Client: What are we trying to bind, and where? Here are the starting sequences.
Target: MFFGLKKKEEPQPLKCDICKTWQPFRRFPCARIPRKCREHLSRDNPFKDLVICKECLARKLEEQIEVKPPGRISCPICKCTWGPTDVLGCLGKDEEGRRRRREYDYKLYELKEQSSDGFRWAL
Starting binder: VRIRDLSPEEFLERIAEDIEENPNVDERLFMDRLLGLMKPEDFEDPNSPLRRRAEEIYRKFFQ

Co-folded model of the target and the binder:
Amino acid sequence: MFFGLKKKEEPQPLKCDICKTWQPFRRFPCARIPRKCREHLSRDNPFKDLVICKECLARKLEEQIEVKPPGRISCPICKCTWGPTDVLGCLGKDEEGRRRRREYDYKLYELKEQSSDGFRWAL
Amino acid sequence: VRIRDLSPEEFLERIAEDIEENPNVDERLFMDRLLGLMKPEDFEDPNSPLRRRAEEIYRKFFQ
Repeated sequence: MFFGLKKKEEPQPLKCDICKTWQPFRRFPCARIPRKCREHLSRDNPFKDLVICKECLARKLEEQIEVKPPGRISCPICKCTWGPTDVLGCLGKDEEGRRRRREYDYKLYELKEQSSDGFRWAL
Repeated sequence: VRIRDLSPEEFLERIAEDIEENPNVDERLFMDRLLGLMKPEDFEDPNSPLRRRAEEIYRKFFQ
């Protein structure tokens, strides 16, 4: 009846510290987190100080996208700057995630177009 | 023409131009951008013009 008999059982739910809800393990960040931020964001690290679900992470990134230049989007925990691959990978895959990705990409390409030399920093 | 006025097809061509200028662009970045451009209907229809063009670009740059 012990752990060896539950190979296909999903890991236990986690509680998000932002929205205060218990959610299935799959709703928490893992592979799409930048390597430098996995220690404090990944669901696979049980010693994190803050447990944040995918939706709350996406919303915190969206909040930045609304008010910051798209080259200044950062980890909500350590504040290191994230590149487009990191940001886009964390905005979600549902209809709301599709909208967030489009808005972010519009801002990125608008910024690129303003550069006289095709400024590559927006990538 | 403003970026926000581009059709999904036109924006996809701008993405392809960007990849050509930056050959080290991450394949994952391209796929994540497709998730913003393509509706579920486009993913489901193998004959969608947007999907077919996206597949052409993928094969050209990422194999």

Consultant: The target is a RING-type domain-containing protein from the fungus Cercospora; RING domains are best known from ubiquitin ligases. The site lies mostly on target helices between P84 and E113, with R32, A122 and L123 contributing from loops. It mixes greasy spots such as P84 and L88, the aromatic rings of Y106 and Y109, and many charges: R98, R101, R102, K107 and K112 are positive, while E103, D105, E110 and E113 are negative.

The binder is a 63-residue minibinder. Its first loop and helix 1 face the stretch around the target's Y106 to E113, and its helix 2 lies over P84, L88 and the arginines. Nothing here has been tested at the bench: every structure and every effect on binding is a computed prediction.

Client: Step one is V1I+L29M. Quick sanity check: gain, loss, or wash?

Consultant: Loss, and a large one by prediction. V1, in the opening loop, has no steady contact with the target, while L29, on helix 2, rests against the target's P84. With both mutations in place, the model can't settle on a reliable arrangement, so the new contacts can't be read. Nor can the loss be assigned to either mutation. The starting design remains the running best.

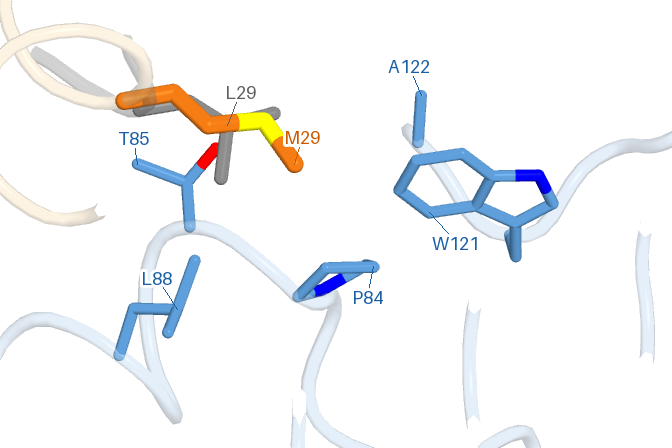
Close-up of L29M, with the old side chain gray, the new one orange and target residues P84, T85, L88, W121 and A122 blue. Throughout, dashed lines are the polar contacts of just the one model drawn; some don't hold up in repeat predictions, and the text doesn't count them.

Client: Next, I3N+G36A. True or false: compared with the running best, this pair changes binding to the target very little.

Consultant: False; predicted binding deteriorates sharply. I3, in the first loop, nestles among the target's Y106, Y109, E110 and E113. G36, on helix 2, only grazes R98, R101 and R102. The variant has no trustworthy predicted pose. Asparagine is polar where isoleucine was greasy, which may cost contact with the tyrosines, but G36A changes too, so the blame stays shared. The running best is unchanged.

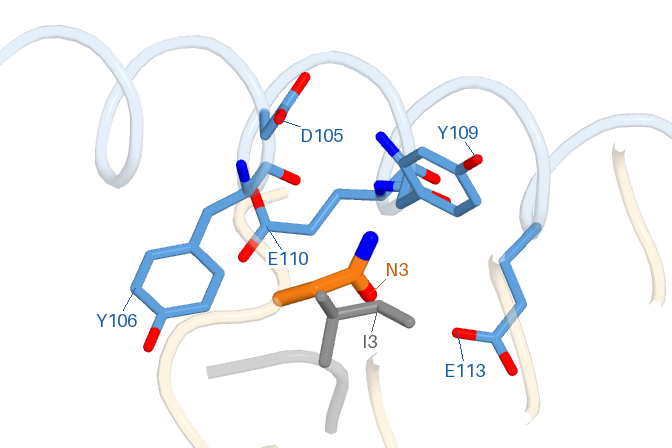
Close-up of I3N, laid onto the earlier design's pose, with target residues D105, Y106, Y109, E110 and E113.

Client: Now two helix 2 positions together, L29K+D32S. Does the variant still hold onto the target as well as before?

Consultant: No, it is predicted to hold on much less well. L29 sits against the target's P84. D32 forms salt bridges with the target's R32 and R101, touches L88, and makes a hydrogen bond to R101 through its own backbone. None of this can be traced in the variant, whose placement is uncertain. Lysine puts a charge where a greasy side chain met P84, a plausible part of the problem, though the two mutations can't be separated. Neither is carried forward.

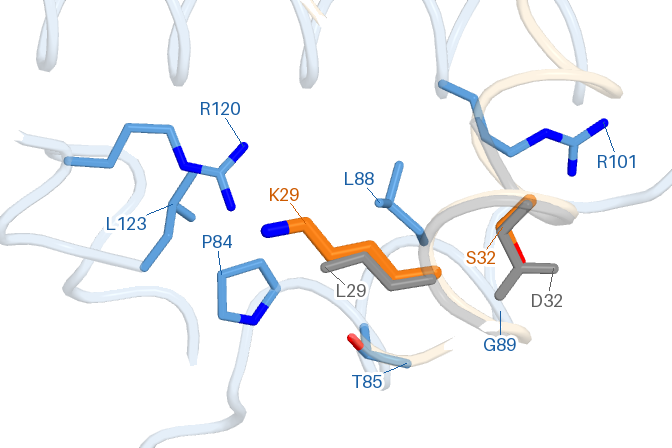
Close-up of L29K+D32S, with target residues P84, T85, L88, G89, R101, R120 and L123.

Client: On helix 1, R14V. Does it improve complementarity at the interface with the target?

Consultant: No, binding is predicted to worsen. R14 makes a salt bridge with the target's E113. Valine has no charge to offer that glutamate, which probably explains at least part of the loss. The model isn't sure how the variant sits, so any replacement contact is unknown. The running best keeps R14.

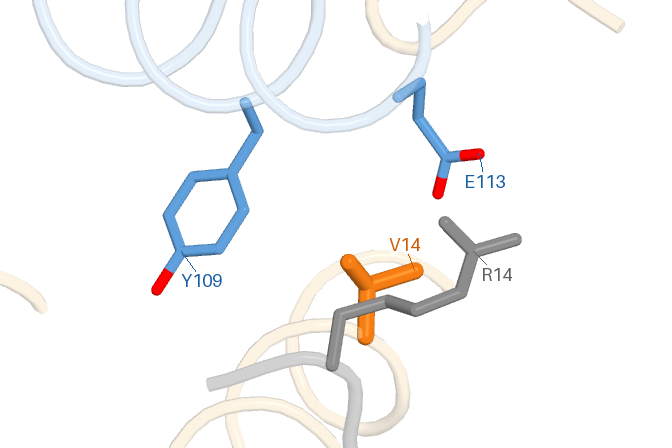
Close-up of R14V, with target residues Y109 and E113.

Client: Let's take L29M by itself. Quick sanity check: gain, loss, or wash?

Consultant: Loss, according to the prediction, and a clear one. Here the helix 2 mutation stands alone, so this result belongs to L29M. Leucine's contact with the target's P84 is replaced by a methionine whose position the model can't pin down. Both side chains are nonpolar, so polarity isn't the answer, and the contacts don't supply another. L29 stays.

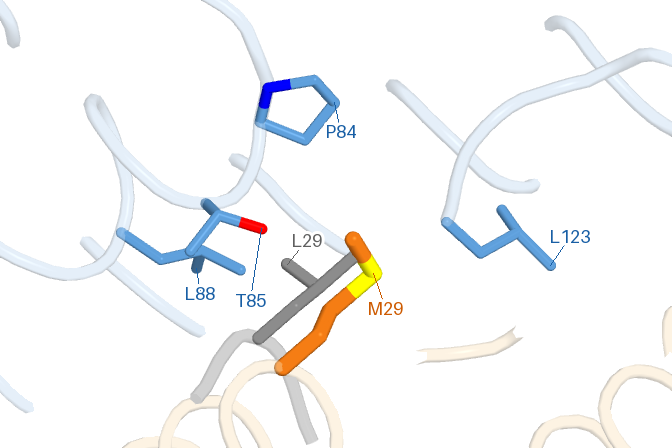
Close-up of L29M, with target residues P84, T85, L88 and L123.

Client: Another helix 2 pair, D32Y+L35F. True or false: it changes binding to the target very little.

Consultant: False; predicted binding improves greatly. D32 gives up its salt bridges with the target's R32 and R101 and its backbone hydrogen bond to R101. In return, Y32 lies against the target's T85, L88 and G89. F35 stays on R101, where L35 was, and the binder's R28 loses its contact with the target's R32. The likely reason is that broad aromatic side chains cover this patch better, but the gain belongs to the pair. Both mutations carry forward, so the running best now has Y32 and F35.

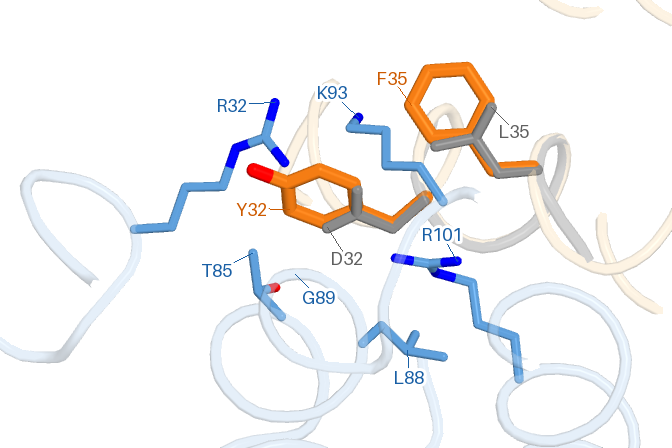
Close-up of D32Y+L35F, with target residues R32, T85, L88, G89, K93 and R101.

Client: R14V again, this time on the new running best. Does the variant still hold onto the target as well as before?

Consultant: No, the prediction has it holding on less well. This time the valine can be placed, and it touches the target's Y109. That contact doesn't make up for the lost salt bridge between R14 and E113. The binder's E21, further along helix 1, also loses its salt bridge with the target's K112. The inference is the same as before: an uncharged side chain can't satisfy E113. R14 remains.

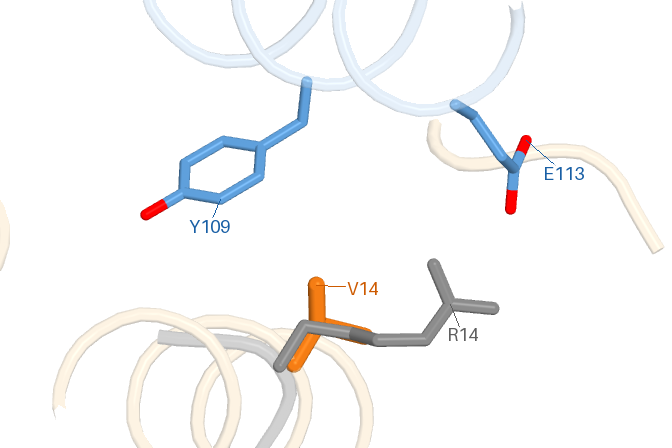
Close-up of R14V on the Y32 and F35 background, with target residues Y109 and E113.

Client: What about R4N, in the first loop? Does it improve complementarity at the interface with the target?

Consultant: No, predicted binding worsens considerably. R4 pairs with two target glutamates, E103 and E110, and also lies along Y106. Asparagine is polar but neutral, so it can't form those salt bridges, and that is a reasonable explanation. The variant's pose is too uncertain to show what N4 does instead. R4 stays in the running best.

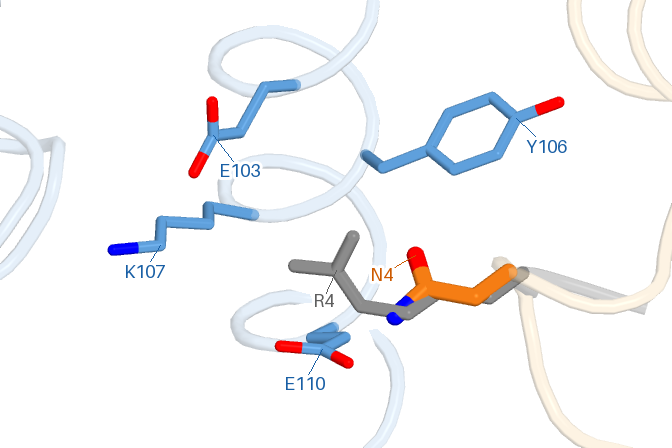
Close-up of R4N, with target residues E103, Y106, K107 and E110.

Client: P8D, then, near the start of helix 1. Quick sanity check: gain, loss, or wash?

Consultant: Loss, with a large predicted drop. P8 has no steady contact with the target, so there is no obvious interaction to lose. The model no longer finds a dependable arrangement for the variant, and the contacts don't say why. P8 is kept.

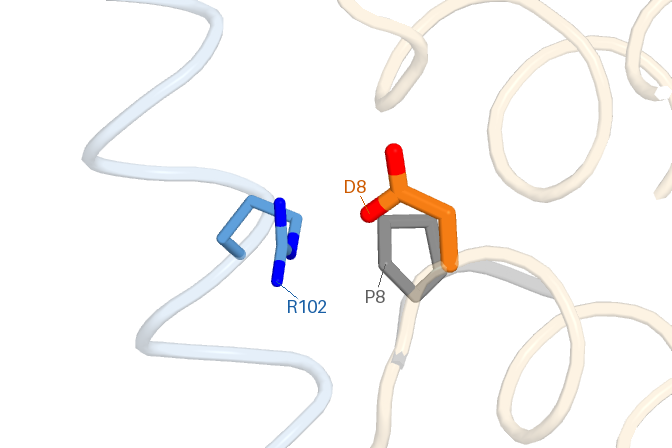
Close-up of P8D, laid onto the earlier design's pose, with target residue R102.

Client: Back to the first loop with I3D, on its own. True or false: binding to the target changes very little.

Consultant: False; binding is predicted to deteriorate badly. I3 fills a spot among the target's Y106, Y109, E110 and E113. Aspartate is charged rather than greasy, and its negative charge would sit near two glutamates, so repulsion is a fair inference. The variant's own contacts can't be read with any confidence. The running best holds on to I3.

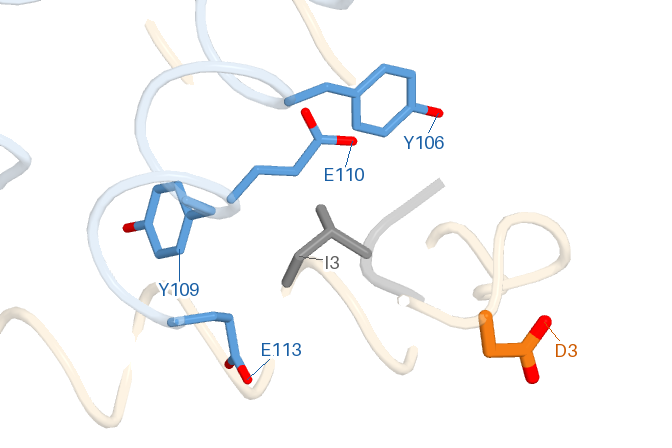
Close-up of I3D, laid onto the earlier design's pose, with target residues Y106, Y109, E110 and E113.

Client: Now V25I+Y32V. Does this variant still hold onto the target as well as before?

Consultant: No, it holds on less well in the prediction. V25, in the loop before helix 2, has no steady target contact, and neither does I25. At position 32, valine still touches the target's T85 and L88 but loses G89, while its backbone gains a hydrogen bond to R101. Valine is smaller than tyrosine and lacks the ring, so reduced coverage may explain the drop, though V25I could contribute. Y32 and V25 both stay.

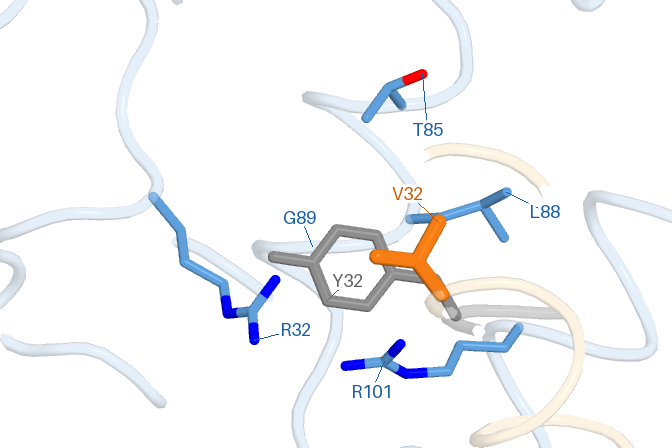
Close-up of Y32V, with target residues R32, T85, L88, G89 and R101.

Client: On helix 1, F11Q. Does it improve complementarity at the interface with the target?

Consultant: No, the prediction is for much worse binding. F11 lies against the target's D105 and Y109. Glutamine is polar and has no ring, so it is probably a poor substitute beside that tyrosine. The model gives no reliable placement for the variant, which leaves Q11's contacts unknown. F11 is retained.

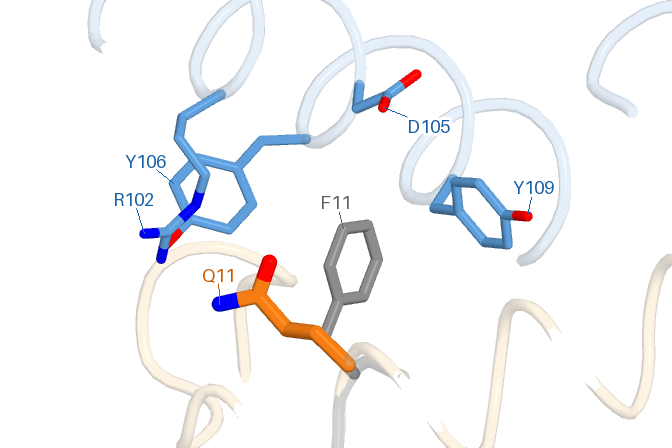
Close-up of F11Q, laid onto the earlier design's pose, with target residues R102, D105, Y106 and Y109.

Client: R33M, on helix 2. Quick sanity check: gain, loss, or wash?

Consultant: Loss, and the predicted effect is large. R33 makes a salt bridge with the target's D105 and also lies against Y109. Methionine could still offer greasy contact, but it has no charge to pair with D105, the likeliest reason for the loss. Where M33 ends up is unclear. The running best keeps R33.

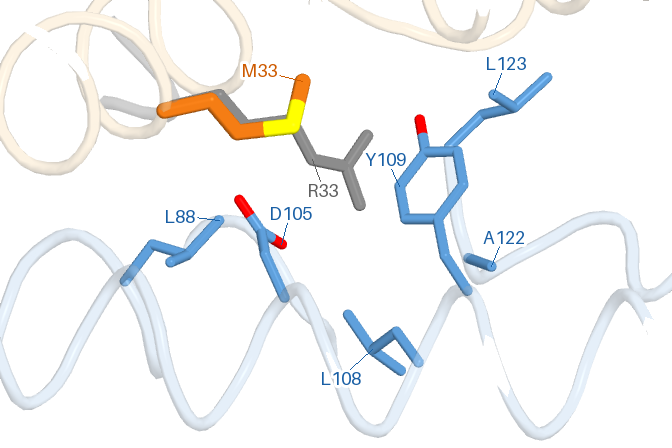
Close-up of R33M, laid onto the earlier design's pose, with target residues L88, D105, L108, Y109, A122 and L123.

Client: At the very first residue, V1Q. True or false: it changes binding to the target very little.

Consultant: False; predicted binding improves, though not as dramatically as with D32Y+L35F. Neither V1 nor Q1 has a steady contact with the target, so the interface offers no explanation. Q1 is carried forward, and the running best now combines Q1, Y32 and F35.

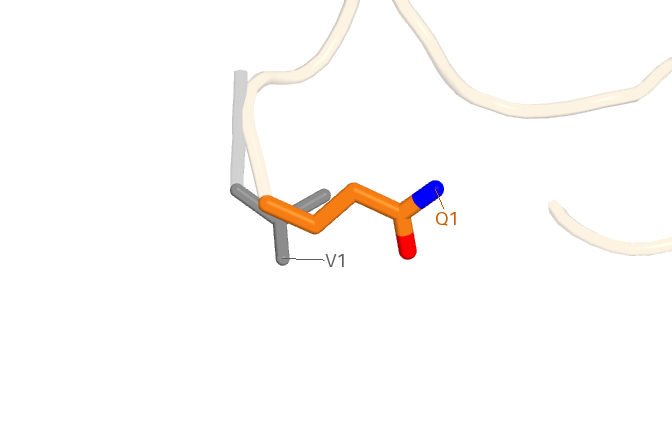
Close-up of V1Q, with no target residue close enough to be drawn.

Client: I3A+N22M next. Does the variant still hold onto the target as well as before?

Consultant: No, it is predicted to hold on far less well, even though several contacts survive or appear. A3 still touches the target's Y106, Y109 and E110, and its backbone hydrogen-bonds to E110, but E113 is lost. M22, in the loop after helix 1, reaches W121, where N22 only brushed L123. The binder's L6 and R14 also gain links to Y109. Against that, R4 loses its salt bridge with E110, R14 loses its own with E113, and D18 loses a hydrogen bond to Y109. Those lost charge pairs may outweigh the gains, but the mutations can't be judged separately. Neither is kept.

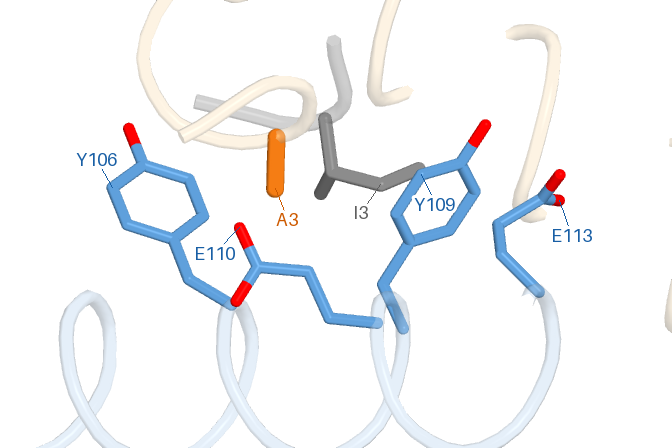
Close-up of I3A, with target residues Y106, Y109, E110 and E113.

Client: And R14V on the running best that carries Q1? Does it improve complementarity at the interface with the target?

Consultant: No, binding is predicted to worsen, this time by a large margin. R14 both touches the target's Y109 and pairs with E113. V14 keeps the Y109 contact, and the binder's I15 adds another, yet the salt bridge is gone. Again, the missing positive charge is the likely cause. R14 stays.

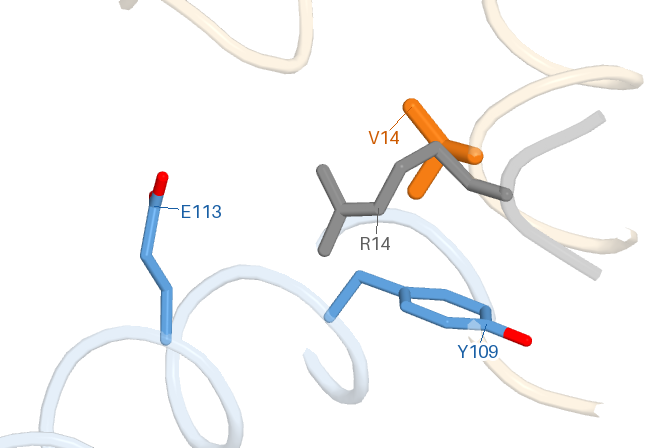
Close-up of R14V on the Q1, Y32 and F35 background, with target residues Y109 and E113.

Client: So which design comes out on top overall?

Consultant: The starting design plus V1Q, D32Y and L35F, predicted to bind far better than the start.
Final binder: QRIRDLSPEEFLERIAEDIEENPNVDERLFMYRLFGLMKPEDFEDPNSPLRRRAEEIYRKFFQ

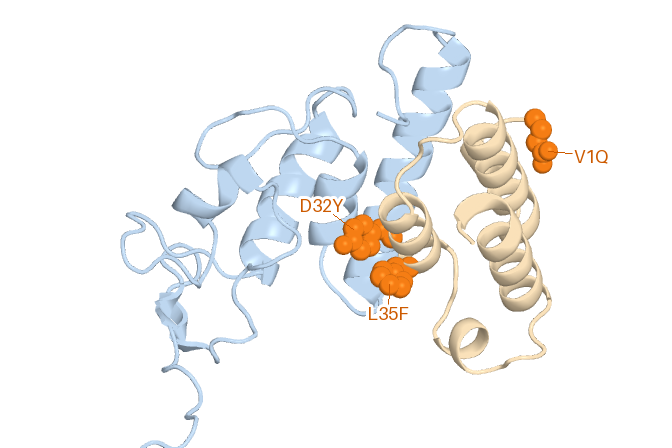
The whole final complex, with the target pale blue, the binder pale orange and the side chains that differ from the start shown as orange spheres.

Client: What does this target want from a binder, then?

Consultant: In the first loop and helix 1, the predictions favor a greasy I3 and an aromatic F11 against the target's tyrosines. I3D and F11Q each lose heavily alone; I3N and I3A also lose, but with partner mutations. Avoid polar or acidic side chains there.

They also favor positive charge at three places: R4 facing E103 and E110, R14 facing E113, and R33 facing D105. Neutral replacements lose at all three, and V14 loses even when it touches Y109. D18 and E21 supply the opposite charge to the target's K112, but neither is ever mutated, so their importance is untested.

On helix 2, leucine is favored at 29, beside P84. Methionine loses there even alone, and lysine loses alongside D32S. Broad aromatics at 32 and 35 look best over T85, L88, G89 and R101, with the caution that they arrive together and that Y32V is tried only with V25I.

Finally, don't treat residues without contacts as free choices. P8D is predicted to hurt and V1Q to help, and the interface explains neither.